# Fitting an antibody to a charged edge of BatD

This site on BatD, a protein from unclassified Candidatus Omnitrophota, posed a mixed chemical problem: an exposed stretch of backbone lay between hydrophobic side chains and a cluster of glutamates and arginines. An antibody Fv had to cover it without leaving buried polar groups unpaired. All structures and outcomes here were computed, not measured.

Target: MFRAILVSLATLLGSAIAEAAPDQAGPPDVQLSVQVDRTTVDVGEQLALTITVEGNVQQVELEPVEFPKAFRVVAQSRSTHLAMEAGQVKRSISLVYALTALEPGQFTLGPFEARRRGQSLLSDPLEITVNKPALPPTLEPSERFVL

Starting Fv: VH: QVQLQESGPGLVKPSETLSLTCTVSGGSISNSSYYWGWIRQPPGKGLEWIGSIYSDGDTSYNPSLKSRVTISVDTSKNQFSLKMNSMTAADTAVYYCARRQRQSNDFIITFYYFYFEYWGQGTLVTVSS VL: QSALTQPPSVSGAPGQRVAISCTGSSAKFGSPIRRHWYQQLPRTAPKLLIYGSDKRPSGVPDRFSGSQSGTSASLVITGLQPEDEADYFCQSRTLGSDHLVFGTGTKVTVL

Predicted structure:
């Protein structure tokens, strides 16, 4: 009967997952989850951040997704998934961002907010650690003359 | 280029109703990429958002004003309007209409910023006996 | 106040740098809430100056820049010019709503 009953979508992998909760009373029309495939990377490596919005169909509003300047978006994609639940169509839209880490440090991704019909869902922030990579070995003088 | 122009009375008596109209030219009020808003500014003071409307009639109001404000749209005239009941001297202000950004996407998720890009010139409304 | 707070006034000589803060509570104005900035010349309508906290519309000089850290945002004017004398307002929505709030406003005076 009540198809909008909240489900925690935090069922994923060894990655960090952030879930949103509604700010208003009543069951939300949509669910929001955010996950990353890893929370620790080296400078120059990539991670994938996935924002998933699941709802019964209707406009969902987000502000443009932006990341700290320590990351560059190098790819993004969108996918749509349909499912039937208790005779109702459920739609899931995933926004995937491939991020290259540019600077060492500790950074916060999000939180992200999805809104529909006056209701709001806010994800938890995700903490990312970016390490400085090990320096490559110094070339020996004799190795330089080989080339 | 879109242009907005406010029209309506410059003088309203206390306890009466203000009625203002914003005429949109150089663009369509039905454009799915935008919301349309009313903002006011008492003389020498700051800006206060009154409310916004989408072309389908969906509205959002400043909670402090909601009980006495109605915003409506007339797509056939390319206009939207403000009605504010029970005017008092504290409602004396310059009233602006403005266009708010709404970035429609192709399907379900809309990406948008909440800013006003184009403003009318404003109209002074004085509440005085 | 539960508003976006700005200093009432700032001043600078031509060529100098001024900065205007815009601060709100974390409950209503924390991430991901962005700041927009408007310039209002005397007896004119506000004009969009900065959006999305740090982006300039076409036609806005690069001496205007914006930034945001958490609940606090800043508008910076470098190379201050006489025509920059105006009122400046930040603006955002509140978290969890589409209710819009303007900052208290800052008068910039060019000495």
């Amino acid at each position: 009967m009540f198809r909008a009953i909240l489900v925690s979508l935090a069922t994923l992998l060894g990655s960090a997952i952030a879930e949103a909760a509604p700010d208003q009373a009543g069951p939300p029309d949509v669910q929001l989850s955010v996950q990353v495939d890893r929370t620790t990377v080296d400078v120059g490596e990539q991670l994938a951040l996935t924002i998933t919005v699941e709802g019964n169909v209707q406009q969902v509003e987000l502000e443009p997704v932006e990341f700290p300047k320590a990351f560059r978006v190098v790819a993004q994609s969108r996918s749509t998934h349909l499912a039937m639940e208790a005779g109702q169509v459920k739609r899931s839209i995933s926004l995937v961002y491939a991020l290259t880490a540019l600077e060492p440090g500790q950074f916060t991704l999000g939180p992200f907010e999805a809104r529909r019909r006056g209701q709001s869902l806010l994800s938890d922030p995700l903490e990312i650690t970016v390490n400085k990579p090990a320096l490559p070995p110094t070339l020996e003088p004799s190795e330089r003359f080989v080339l | 280029q879109v242009q907005l122009q406010e029209s309506g009375p410059g003088l309203v008596k206390p306890s009466e109703t203000l009625s203002l109209t914003c005429t949109v030219s150089g663009g369509s009020i039905s454009n799915s990429s935008y919301y349309w808003g009313w903002i006011r500014q008492p003389p020498g003071k700051g800006l206060e958002w009154i409310g916004s409307i989408y072309s389908d009639g969906d509205t959002s109001y400043n909670p402090s004003l909601k009980s006495r404000v109605t915003i409506s749209v007339d797509t056939s005239k390319n206009q939207f309007s403000l009605k504010m009941n029970s005017m008092t001297a504290a409602d004396t202000a310059v009233y602006y209409c403005a266009r708010r950004q709404r970035q429609s996407n192709d399907f379900i998720i809309t990406f948008y910023y909440f800013y006003f890009e184009y403003w009318g010139q404003g109209t002074l409304v004085t509440v005085s006996s | 106040q539960s508003a976006l707070t700005q200093p009432p006034s700032v001043s600078g000589a031509p060529g100098q740098r001024v900065a205007i803060s815009c601060t709100g509570s974390s409950a209503k104005f924390g991430s991901p809430i962005r700041r927009h900035w408007y310039q209002q010349l005397p007896r004119t309508a506000p004009k969009l100056l900065i959006y999305g906290s740090d982006k300039r519309p076409s036609g806005v000089p690069d001496r205007f820049s914006g930034s945001q850290s958490g609940t606090s945002a800043s508008l910076v004017i470098t190379g201050l010019q006489p025509e920059d004398e105006a009122d400046y307002f930040c603006q955002s929505r509140t978290l969890g709503s589409d209710h819009l709030v303007f900052g208290t406003g800052t008068k910039v005076t060019v000495l």

Numbering is sequential along each chain. Binder residues are marked VH or VL, and unmarked residues belong to BatD. Each mutant was compared with the reference, the best design up to that point.

## VH Y112F + VL I33T + VL D54N

VH Y112 hydrogen-bonded to E61, VL I33 grazed E113, and VL D54 had no lasting contact. The mutant was predicted to engage BatD about as tightly as the reference. VH F112 lost that hydrogen bond but kept its packing and its backbone bond to L62, suggesting a dispensable hydroxyl.

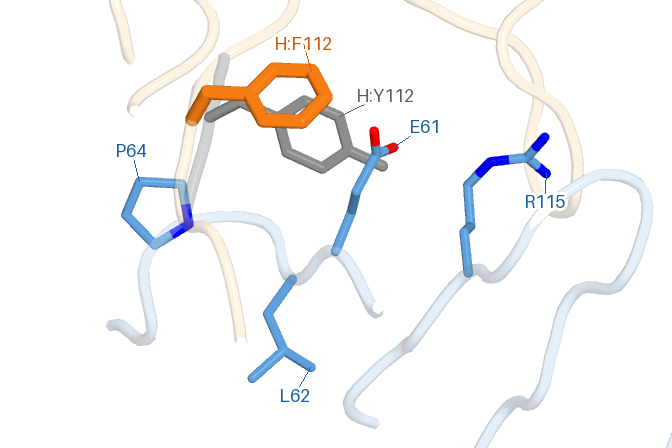
VH Y112F near E61, L62, P64 and R115, with the old side chain gray, the new one orange and target residues blue. In every panel, a dashed line is a polar contact in that particular model; only those that persist from model to model count as bonds in the text.

## VL S31Y

VL S31 brushed P111. For predicted binding, tyrosine here was harmful. The mutant could not be placed reliably, so crowding by the larger ring was only a guess.

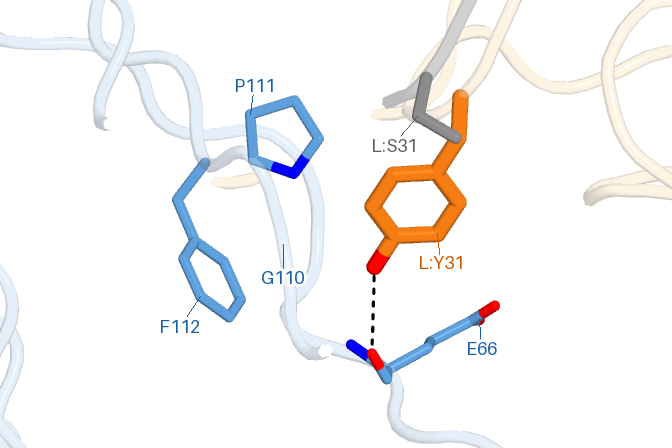
VL S31Y near E66, G110 and P111.

## VH Y35L

VH Y35 hydrogen-bonded to E61. Carrying leucine, the binder improved in modelled binding and became the reference. VH L35 made no persistent target contact, leaving the gain unexplained.

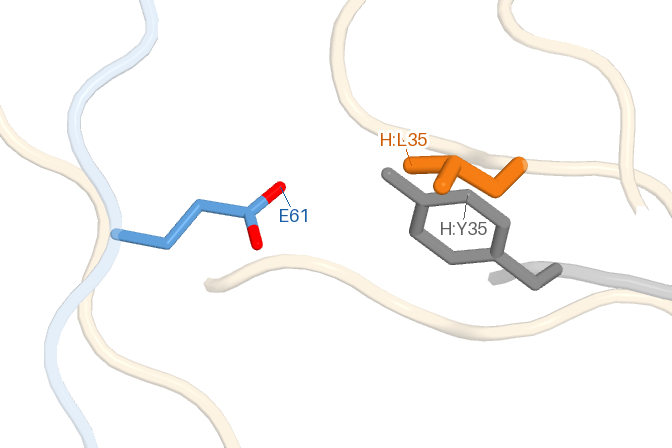
VH Y35L beside E61.

## VH F111A + VH Y112F + VH Y113N

VH F111 lay against L62, P64 and L95, while VH Y112 and VH Y113 hydrogen-bonded to E61 and E66, respectively. Computed engagement fell far below the reference, and no trustworthy pose emerged. Since VH Y112F had been tolerated earlier, removal of the flanking rings seemed the likelier cause.

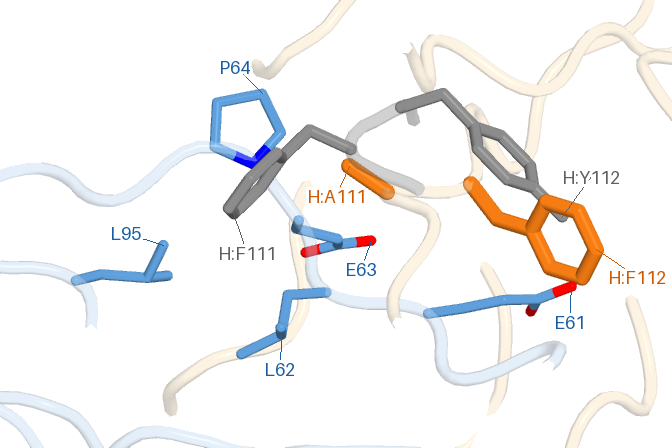
VH F111A + VH Y112F, laid onto the earlier pose, near E61, L62, P64 and L95.

## VH F107G + VH I109L + VL P32V

VH F107 rested on R78, VH I109 nestled among V53, V60, L62 and I93, and VL P32 skimmed the surface around P111. Together, the changes greatly worsened predicted binding. Altered loop shapes were plausible, but the pose was too uncertain to assign blame.

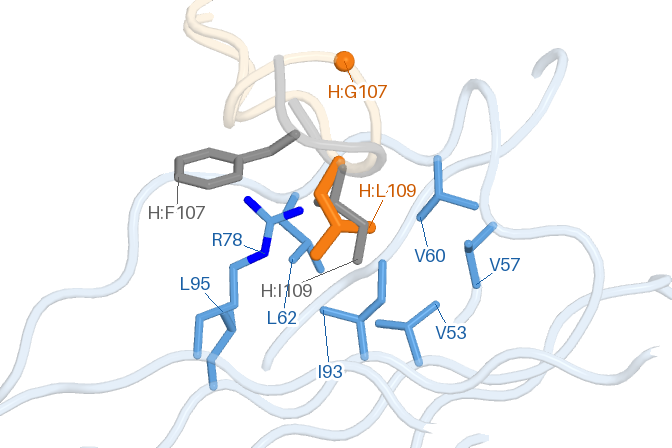
VH F107G + VH I109L near V53, L62, R78 and I93.

## VH D58L + VL G96I + VL S97F

VH D58 formed a salt bridge with R117, and the backbones of VL G96 and VL S97 bonded to E113 and R115. This mutant was expected to bind far less tightly than the reference. It yielded no dependable pose. Bulky hydrophobic groups may have suited this charged patch poorly.

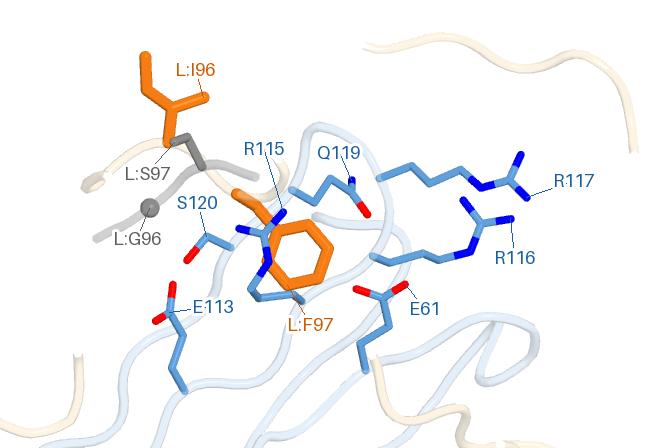
VL G96I + VL S97F, laid onto the earlier pose, near E113, R115 and R117.

## VH D58Y + VH I108D + VH Y112R

VH D58 paired with R117, VH I108 touched I93, and VH Y112 hydrogen-bonded to E61. The combination benefited computed binding and was carried forward.

VH Y58 lay against R117 and bonded to the G118 backbone. VH D108 gained a salt bridge to R91 and a backbone bond to Q59, while VH R112 formed a salt bridge with E61. Better charge matching may have helped, though no single change could be credited.

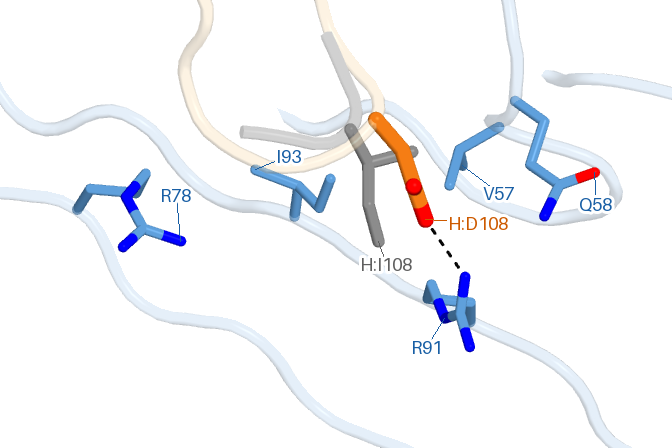
VH I108D near V57, Q58, R91 and I93.

## VL P32A + VL K55R + VL S97Y

VL K55 formed a salt bridge with E66, while VL P32 and VL S97 made glancing contacts, including with E113. With these changes, modelled binding was severely impaired. VL R55 scarcely reached E66, although VL Y97 made a backbone bond to R115. Losing the salt bridge or proline's rigidity could have been responsible.

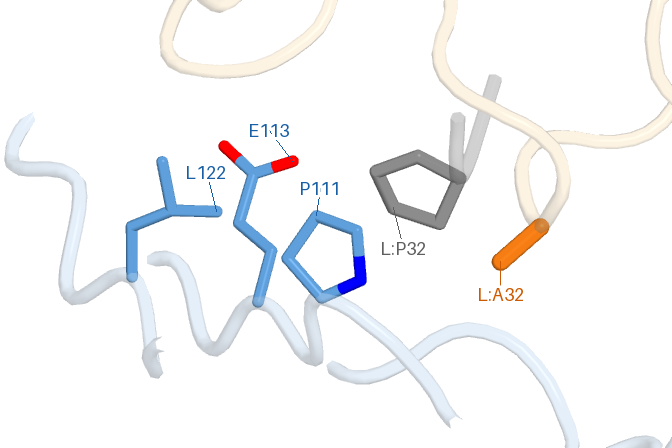
VL P32A near P111, E113 and L122.

## VH Q101N + VH T110I + VL T94I

Of these residues, only VH T110 held BatD steadily, pairing backbone to backbone with V60 and L62. Predicted engagement rose, and the mutant became the reference. VH I110 kept those bonds, and VH Y54 gained packing against R117. The contacts offered little explanation, so the benefit may have come through loop shape.

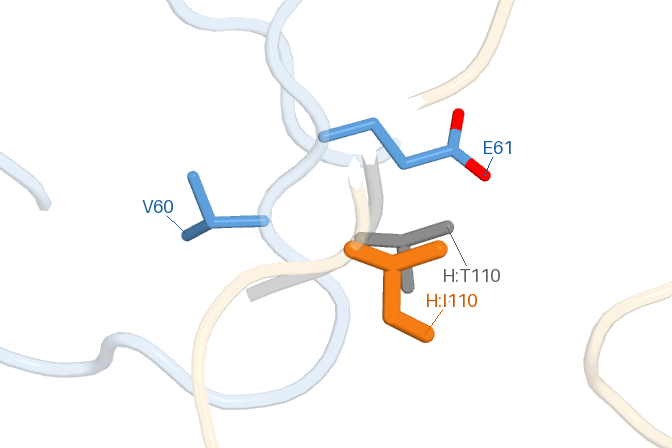
VH T110I beside V60 and E61.

## VL R93W

VL R93 formed salt bridges with E63 and E113, despite lying near the positive R115. Tryptophan sharply worsened computed binding. It still touched R115 but paired with neither glutamate, and other links disappeared, including the salt bridge from VL D98 to R115. This isolated change suggested that the acidic pair needed a positive partner.

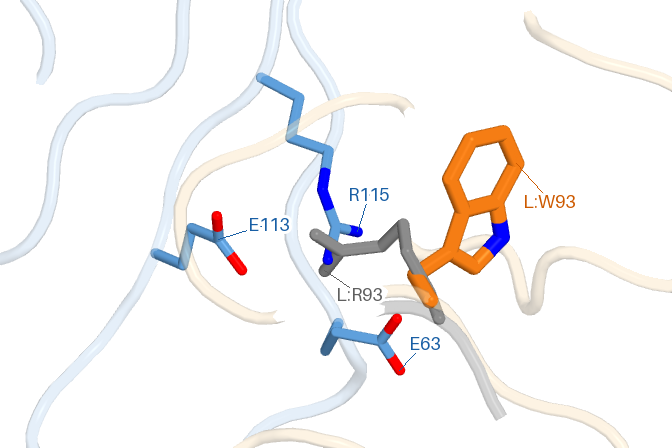
VL R93W among E63, E113 and R115.

## VH Y58H + VL S31N + VL I33F

VH Y58 covered R117 and G118, VL S31 grazed G110 and P111, and VL I33 brushed E63 and E113. The mutant was predicted to hold BatD much less tightly than the reference. VH H58 kept R117 but lost G118, and VL F33 pressed against E63. Either the lost contact or a nonpolar ring beside a carboxylate might have been costly.

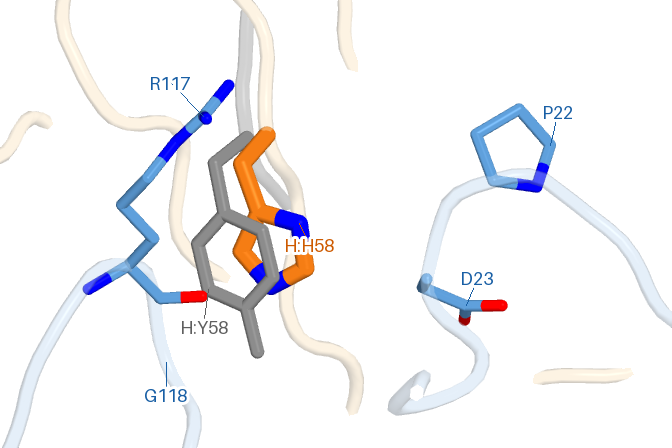
VH Y58H near R117 and G118, with the old binder laid onto the new pose.

## VH N31S + VH I109L + VL I33T

VH N31 had no stable contact, VH I109 sat against V53 and I93, and VL I33 lightly met E63 and E113. For modelled binding, the changes were essentially inconsequential. VH L109 lost that packing, but VH I110 gained packing on L62 and VH F111 on V65, perhaps compensating.

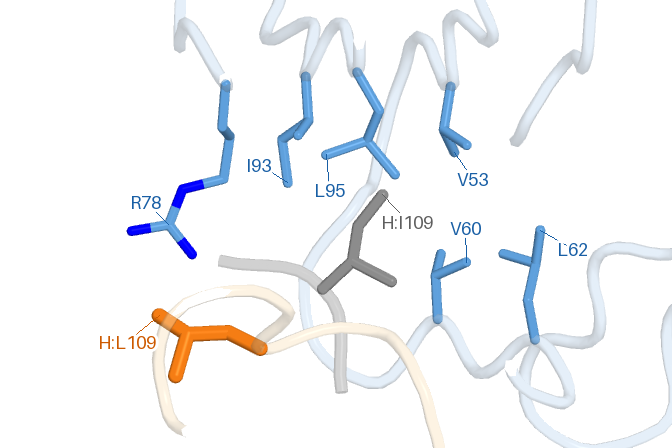
VH I109L near V53, L62, R78 and I93.

## VH F107G + VH F111W + VH F114D

VH F107 now lacked a steady contact, VH F111 covered L62, P64 and L95, and VH F114 skimmed E61, E63 and R115. Carrying these changes, the binder was about unchanged in predicted binding, so the reference stood. VH W111 also reached E63 and V65. VH D114 paired with R115 but approached the negative E63, so gains and costs may have cancelled.

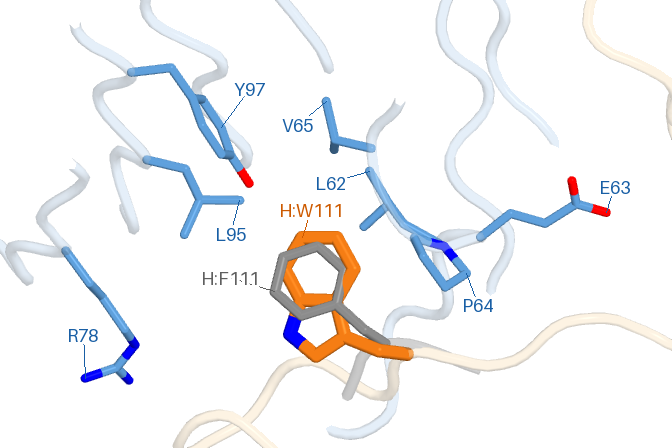
VH F111W near L62, P64, V65 and L95.

## VL I33T

VL I33 sat at the fringe of E63 and E113. With threonine, computed engagement stayed comparable to the reference. VL T33 still grazed E63, consistent with a peripheral role. The salt bridge from VH R112 to E61 disappeared without evident cost.

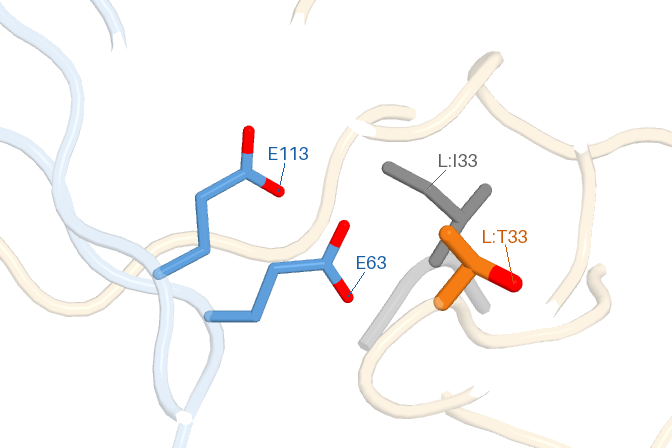
VL I33T near E63 and E113.

## VH I109L

VH I109 contacted V53 and I93. Leucine alone left expected binding much as it was. It retained I93, apparently supplying enough hydrophobic contact. Because VH F107G had also been tolerated, suspicion for their earlier joint loss shifted toward VL P32V, although the reference had since changed.

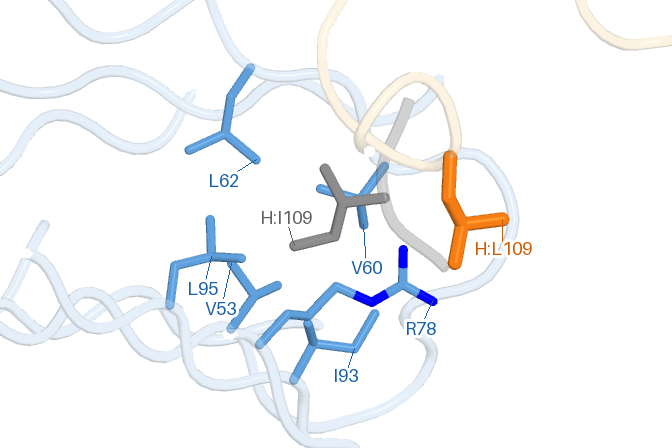
VH I109L near V53, V60, I93 and L95.

## VH Y58E + VH F114L + VL L95R

VH Y58 lay over R117 and G118, VH F114 brushed R115 and nearby glutamates, and VL L95 rested on L122. The mutant was modelled to engage BatD far less tightly than the reference. VH E58 formed a salt bridge with R117 but lost G118, VH L114 packed against R115, and VL R95 stayed on L122. Losing G118 or placing a charge against leucine could have contributed, as could new repulsion between VH R100 and R115.

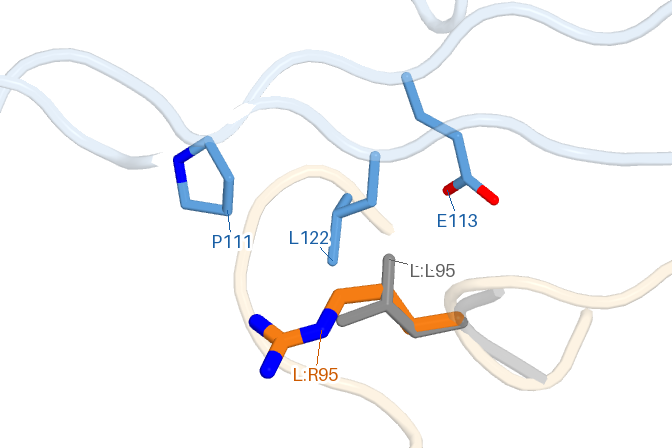
VL L95R near P111, E113 and L122, with the old binder laid onto the new pose.

## The resulting design

The best design carried VH Y35L + VH D58Y + VH Q101N + VH I108D + VH T110I + VH Y112R + VL T94I. Its predicted binding was far better than that of the starting Fv, with moderate confidence in the modelled interface.

Final Fv: VH: QVQLQESGPGLVKPSETLSLTCTVSGGSISNSSYLWGWIRQPPGKGLEWIGSIYSDGYTSYNPSLKSRVTISVDTSKNQFSLKMNSMTAADTAVYYCARRNRQSNDFDIIFRYFYFEYWGQGTLVTVSS VL: QSALTQPPSVSGAPGQRVAISCTGSSAKFGSPIRRHWYQQLPRTAPKLLIYGSDKRPSGVPDRFSGSQSGTSASLVITGLQPEDEADYFCQSRILGSDHLVFGTGTKVTVL

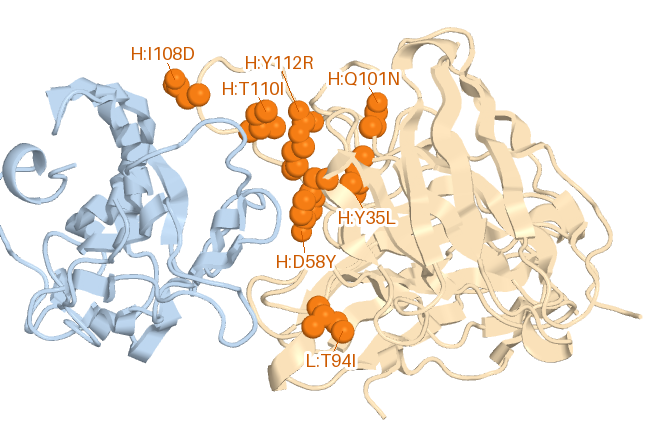
The final complex, with BatD pale blue, the Fv pale orange and side chains that differ from the start as orange spheres.

## What BatD wants from a binder

The predictions favored a CDR-H3 that paired its backbone with V60 and L62 through VH I110 and VH R112. Beside that pairing, they favored an aliphatic residue at VH 109 and an aromatic one at VH 111, with VH Y113 over P64. Leucine was preferred to tyrosine at VH 35, for unclear reasons.

Around this core, they favored complementary charges: most clearly VL R93 facing E63 and E113, and more tentatively VL K55 facing E66 and VL D98 facing R115. Tyrosine at VH 58 suited R117 and G118, though it was never tested alone.

The predictions argued against tryptophan at VL 93 and tyrosine at VL 31. On the weaker evidence of combined changes, they also disfavored removing the rings at VH 111 and VH 113, replacing VL P32, adding bulk at VL 96 and VL 97, or putting a charge at VL 95.